The target was a bacterial Knr4/Smi1-like domain-containing protein.

Target sequence: MNDINELRNKYISLYDDVDGVSKDYLDKIEQDLKVKLPEDFREISRFYGGGDIGGKSIHSFVFSDPTNLLGETLRIREAVGLPNRMVVIAEEDMSVIVMDTENKPSIIWIDSVEVTKLDKQDFISKPDVWDDFSDFFNYLLDEEEEERNNI

Starting minibinder: SERRRRLEAEAERLQRRASALMRERGVPEADILPFQGGMPDPFGAYIAVPDDEALVLLLRELRDVLREIRRLR

Folding the sequences together gives this model.
């Protein structure tokens, strides 16, 4: 797990706006999805509410936004039987990124064609994984820095 | 650029191969059509895809090409 204060400082160095989301949005997500959100996710949500970072579009934590974490997770649960412990945090280029709220590695970036295998994890093609959301967020910040420095 | 054009052509070839393999494996045309339109529905078409190693790896290869095209923007 990365130091949240270091992540916040790095995020502020890249973005002017540090508006996160209120606890009420996270509580609604937990209530409606019947999950317990990891503490590092909650800490990062205090200054980051989703959006474009490191070349990815992370679903908004605000459930009234058109593409949001709560709504997209419910949609994917209905479509493919996503394990109820998992939250969909992004969909990118024939892949999905999920957060397993109960097990490690918590962040799994898997090909969409194998999304039905998330419960048994009998993947043909190895996913990209991170132990927790803070590690994944650090990866996104590193990617954002590389994009900005690659003039 | 020339690199971008080569990658786009490779993506088209991979997409055609994947569509052909899906048909060979009995995937209904209705589930293939969104894939052919260049905007794959990650859940409609992929739900119908059989758990075939050759097809999964081909779709991974297509994914990698699409990611590389995106980085050239």

All structures and changes in binding described here were predicted, not measured.

## Mutant 1: Y46->L

Grafting Y46->L onto the starting design loosened its predicted grip on the target. Y46, in the binder's third helix, had rested against target M94, S112 and V113. With leucine there, the binder could not be placed reliably. The smaller side chain may have filled that patch less well in this background, but there were no dependable new contacts to check. The starting design remained the running best.

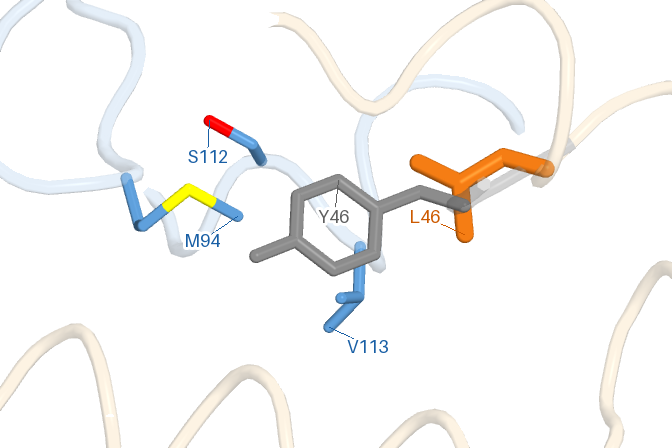
Y46->L beside target M94, S112 and V113, with the old side chain in gray, the new one in orange and target residues in blue. Here and below, any dashes link polar atoms that lie close in one sampled model; a bond that most other predictions lack is treated as absent in the text.

## Mutant 2: G38->R

The model suggested that G38->R had little effect on recognition of the target. Neither glycine nor arginine made a lasting contact from this binder loop, so the added charge apparently found no partner. The substitution was not kept.

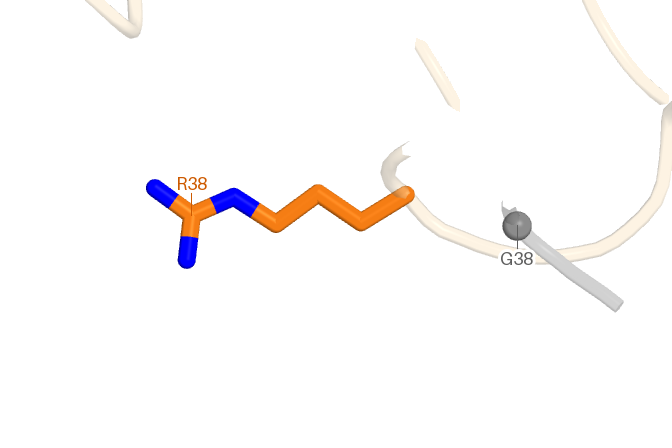
G38->R, with the old binder overlaid on the new pose and no target residue near enough to show.

## Mutant 3: R60->L

When R60->L was modeled, the complex was destabilized. From the binder's fourth helix, R60 had formed a salt bridge with target D111 and hydrogen bonds to S125 and the backbone of K126. A leucine side chain can do none of this, which probably explained why no reliable binding mode emerged. Arginine stayed.

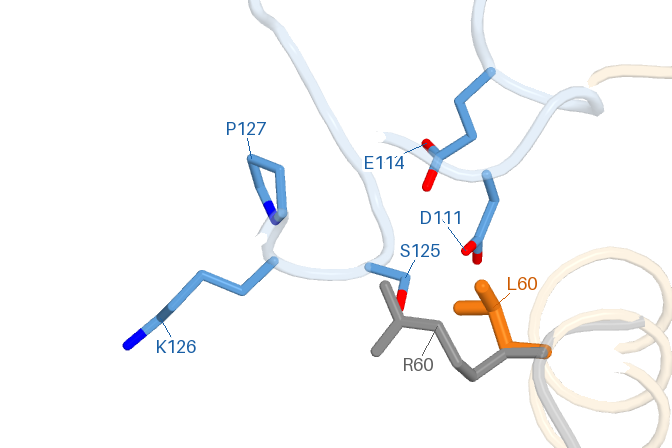
R60->L overlaid on the earlier pose, near target D111, E114, S125, K126 and P127.

## Mutant 4: D52->L + R63->Q + R67->Y

D52->L + R63->Q + R67->Y was flagged for a large predicted loss of affinity. Binder loop residue D52 had no stable partner on the target, but in helix 4, R63 had paired with target D111 and R67 had lain against target W109. The mutant's placement was too uncertain to read new contacts from. Removing positive charges facing an acidic surface was a plausible cause, although no single substitution could be blamed. All three were discarded.

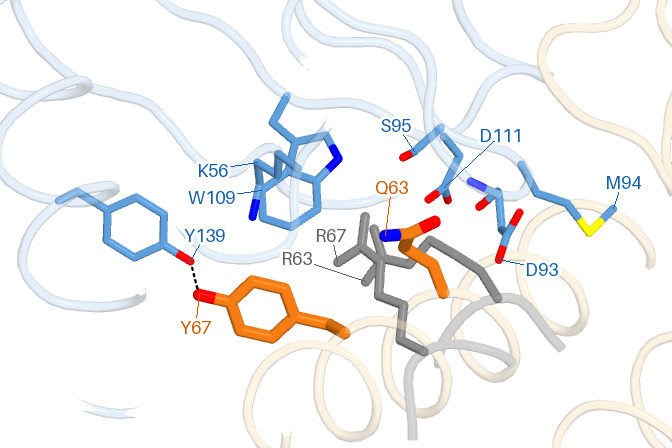
R63->Q + R67->Y among target residues including D93, M94, S95, W109 and D111.

## Mutant 5: I47->V

According to the prediction, I47->V made the binder better at holding the target. This helix 3 position touched target V80 both before and after, so the contacts alone did not explain the gain. Valine keeps isoleucine's branched, nonpolar character with one carbon fewer, and may simply have fitted more comfortably. This mutant became the running best.

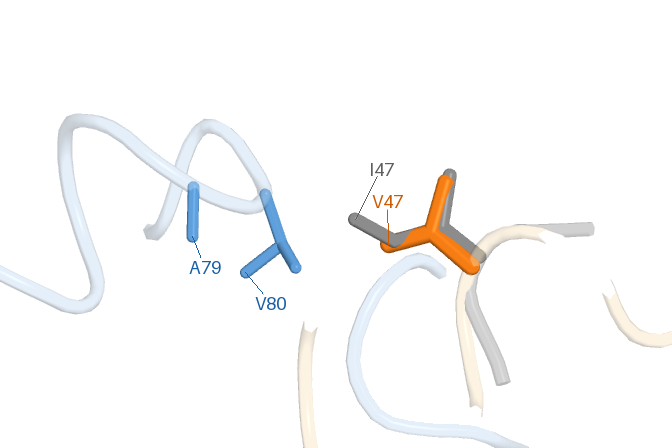
I47->V next to target A79 and V80.

## Mutant 6: Y46->L + P50->A + L55->V

Predicted affinity for Y46->L + P50->A + L55->V was greatly improved. Binder L46 covered the same target residues as the tyrosine had: M94, S112 and V113. In the following loop, P50 had made no persistent contact, whereas A50 formed a backbone hydrogen bond to target K117. Replacing proline frees a backbone NH and relaxes the local geometry, either of which could have allowed that bond. Position 55, in helix 4, had no steady partner as leucine or valine.

Elsewhere, binder F35 picked up target M94, while binder V49 left target V113, D51 lost its salt bridge to target K117, and R60 packed less closely against target D111. Since Y46->L alone had hurt the starting design, its effect may have depended on its neighbors, or the other substitutions may have outweighed it. All three were carried forward.

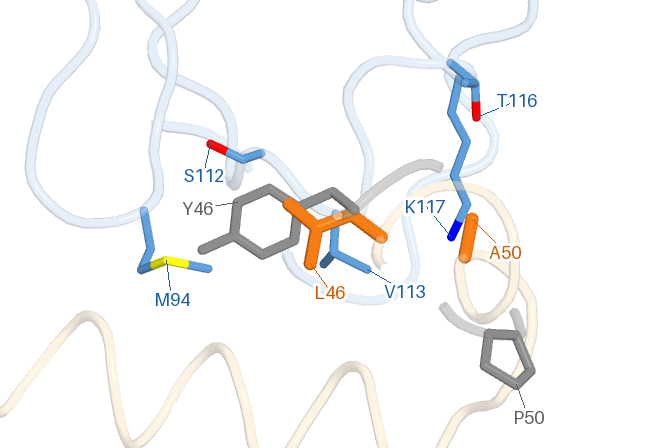
Y46->L + P50->A with target M94, S112, V113, T116 and K117.

## Mutant 7: L62->Y

Adding L62->Y to the running best improved its computed grip on the target. In helix 4, L62 had only grazed target M94, while tyrosine settled against it. Methionine's flexible, sulfur-containing side chain sits well against aromatic rings, and the longer reach probably helped enclose it alongside binder F35, L46 and L66. Y62 was kept.

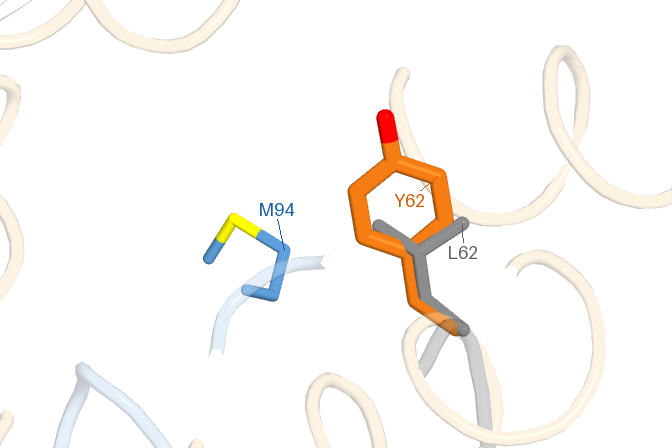
L62->Y beside target M94.

## Mutant 8: Q36->E + D51->S + R60->H

The model indicated that Q36->E + D51->S + R60->H hindered recognition of the target. Position 36, in helix 2, made no lasting contact either way, and serine at loop position 51 gave up faint contacts with target K117 and I124. H60 hydrogen-bonded to target D111 and E114 and lay against D111, I124 and S125, while binder R63 also moved against D111.

Gone, however, were R60's salt bridge to target D111 and its bond to the K126 backbone. A shorter, mostly neutral histidine may have been a poor replacement despite its new contacts, though its effect was not isolated. The running best was unchanged.

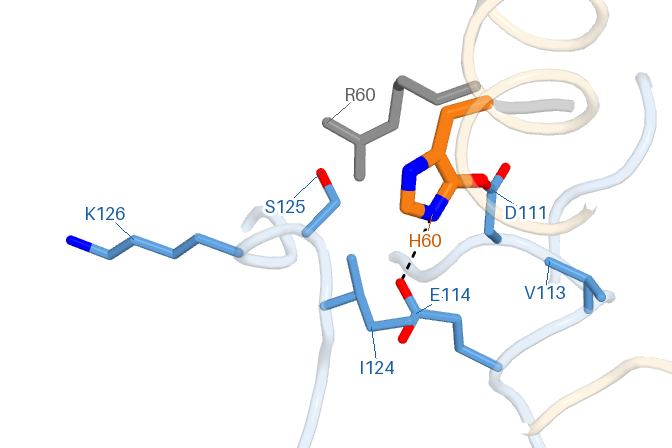
R60->H with target D111, V113, E114, I124, S125 and K126.

## Mutant 9: D41->Y

Modeling D41->Y gave a strongly destabilized complex. Binder loop residue D41 had formed a salt bridge with target R75, whereas tyrosine merely brushed target M94. Binder F43 gained packing against target E91, V96 and S112, but helix 4 lost the contacts of E53, L66 and R67 with target I124, M94 and S95, respectively. The charge pair likely helped seat the whole binder, and D41 was retained.

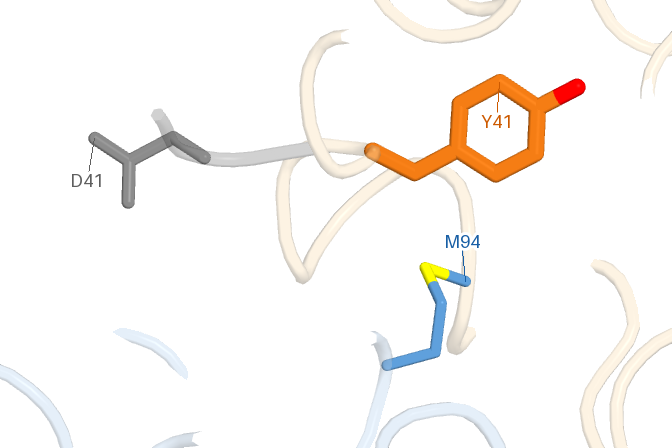
D41->Y near target M94, with the old binder overlaid on the new pose.

## Mutant 10: L46->P

L46->P drew a flag for a steep drop in predicted affinity. Leucine had spanned target M94, S112 and V113, but proline reached only V113. Binder L66 also lost target M94, and R67 lost its hydrogen bond to target S95. New contacts from binder P40, V47 and D51 evidently did not compensate. Proline's short reach was a likely problem, and it may also have distorted helix 3. The mutant was dropped.

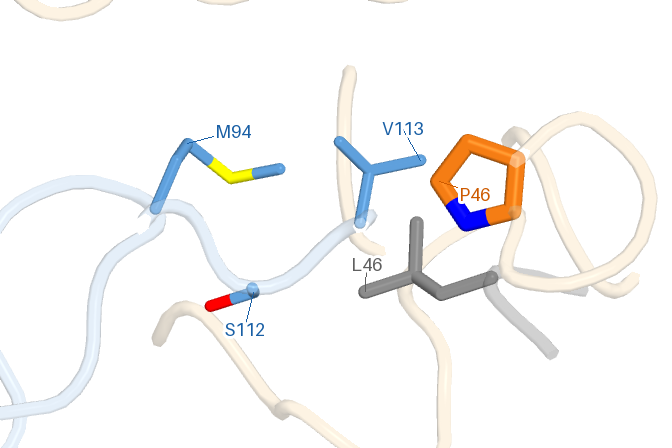
L46->P facing target M94, S112 and V113.

## Mutant 11: V56->R

By the prediction, V56->R made the binder far worse at holding the target. V56, in helix 4, had nestled among target V113, E114 and I124. Arginine kept V113 and I124 but lost E114 rather than pairing with it. Nearby, the hydrogen bonds from binder A50 to target K117 and from binder R60 to the target K126 backbone disappeared, with R60 bonding to S125 instead. A long, charged side chain probably crowded a site suited to a compact nonpolar one, and valine stayed.

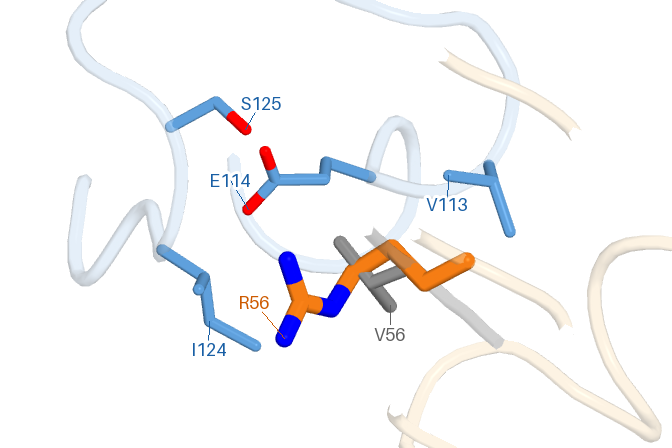
V56->R among target V113, E114, I124 and S125.

## Mutant 12: F43->N + L46->V + R60->G

Expected affinity for F43->N + L46->V + R60->G was severely compromised. In helix 3, F43 had occupied a hydrophobic patch formed by target I76, V80 and V115, which the small, polar asparagine did not engage. V46 held only target V113, and G60 traded arginine's salt bridge and hydrogen bond for a marginal contact with target D111. Each substitution removed something plausibly useful, so the loss could not be apportioned. None was kept.

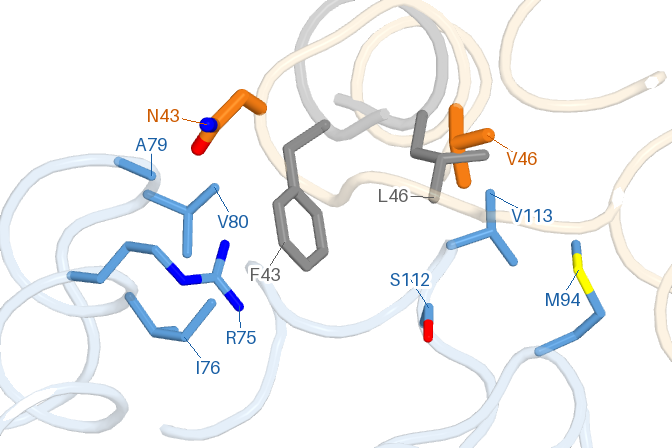
F43->N + L46->V with target residues including I76, V80, M94, S112 and V113.

## Mutant 13: L46->E

Putting L46->E into the running best greatly loosened its modeled grip. Glutamate retained target V113 but let go of M94 and S112. Binder P42 moved onto S112, and binder L59 and R63 onto M94, while L66 came away from target D93 and M94. Placing a carboxylate on this largely nonpolar patch probably cost hydration without supplying a charge partner. The substitution was rejected.

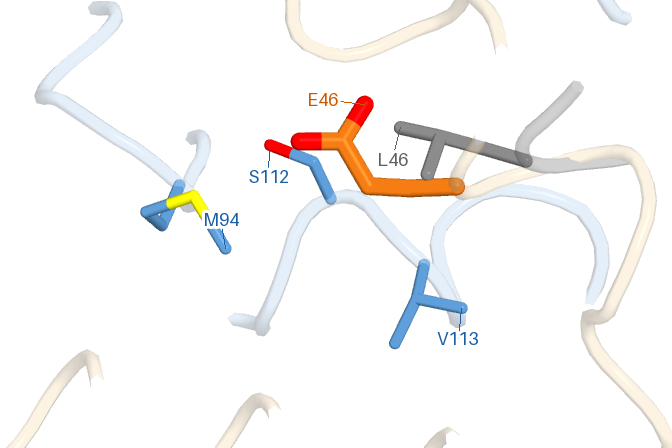
L46->E beside target M94, S112 and V113.

## Mutant 14: L46->V

The model suggested that L46->V alone badly hindered recognition. Of leucine's target partners, valine kept only V113, and the binder shifted on the surface. Despite some new contacts, R60 lost its salt bridge to target D111, L66 left target M94, and R67 no longer bonded to target S95. Being hydrophobic was apparently not enough: the position seemed to need the reach to M94 and S112 that leucine and tyrosine had both offered. L46 remained.

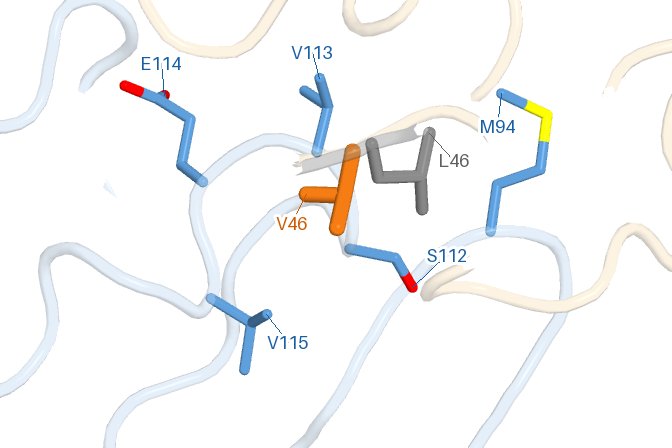
L46->V with target M94, S112, V113, E114 and V115.

## Mutant 15: L66->N

When L66->N was modeled, the complex was heavily destabilized. L66, in helix 4, had leaned on target D93 and M94, while asparagine scarcely reached D93. The salt bridge from binder R60 to target D111 and the hydrogen bond from binder R67 to target S95 also went, although binder F43, V47 and D51 gained contacts. Nonpolar cover over M94 probably helped hold this helix in place. Leucine was retained.

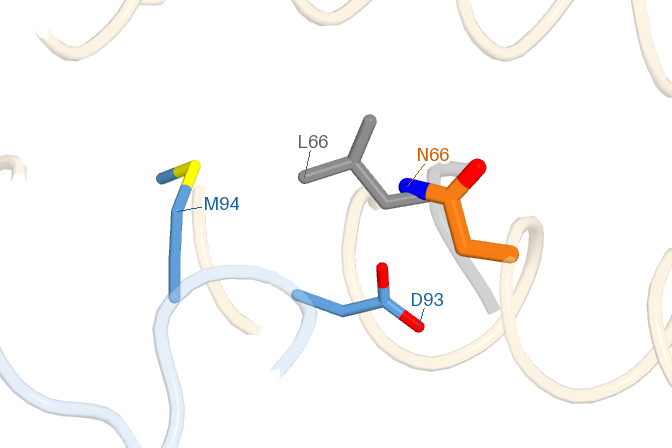
L66->N next to target D93 and M94.

## Mutant 16: R60->L

R60->L, now on the improved running best, was flagged for a large predicted affinity loss. Leucine could replace neither the salt bridge to target D111 nor the hydrogen bond to the K126 backbone, and again the model found no convincing placement. Gains elsewhere had apparently not made this polar anchor dispensable, so R60 stayed.

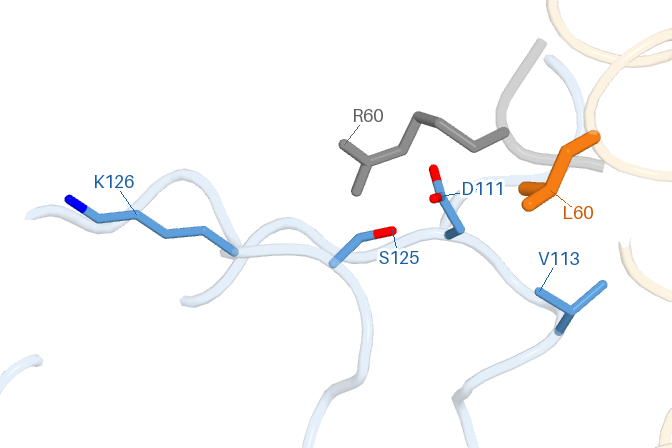
R60->L near target D111, V113, S125 and K126.

## Mutant 17: F43->Y

According to the prediction, F43->Y left the binder better at holding the target. The ring in helix 3 stayed against target I76, V80 and V115, and tyrosine also contacted and hydrogen-bonded to target E91. Binder R63 gained contact with target M94 as well. The hydroxyl seemed to reach a polar partner at the edge of the hydrophobic patch without sacrificing the ring's fit. The substitution was kept.

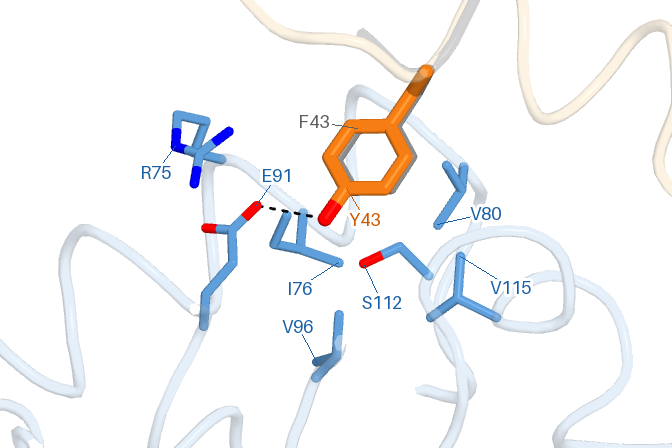
F43->Y among target residues including I76, V80, E91 and V115.

## The final design and what the target favored

Mutant 17 was the best design overall, with far better predicted binding than the start. It carried F43->Y + Y46->L + I47->V + P50->A + L55->V + L62->Y.

Final sequence: SERRRRLEAEAERLQRRASALMRERGVPEADILPFQGGMPDPYGALVAVADDEAVVLLLREYRDVLREIRRLR

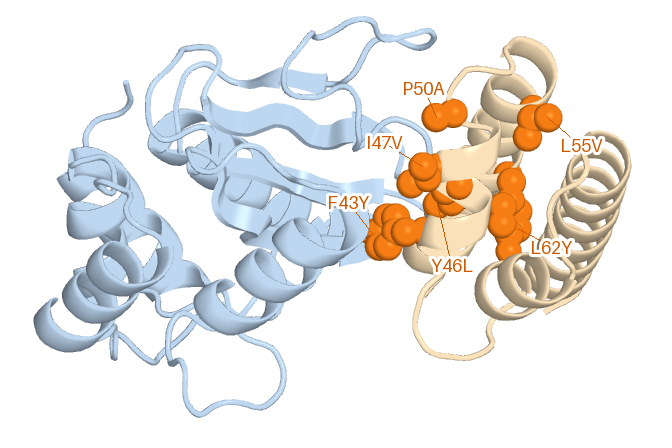
The final complex, with the target in pale blue, the binder in pale orange and side chains that differ from the start as orange spheres.

The predictions favored a nonpolar enclosure around target M94, built from binder F35, L46, Y62 and L66. They preferred tyrosine at binder position 43, where it could cover target I76, V80 and V115 while bonding to E91, and compact valines at 47 and 56. A50, with its backbone bond to target K117, and V55 were supported only in combination with L46.

Around that core, the predictions favored complementary charges, most clearly binder D41 against target R75 and binder R60 against target D111. Binder R63, R67, R70 and R71 also formed salt bridges with acidic target residues in the final model, though none was tested alone. The choices to avoid, on these predictions, were a short or acidic side chain at binder position 46, a long charged one at 56, a small polar one at 66, and any swap of the charges at 41 or 60 for hydrophobic bulk.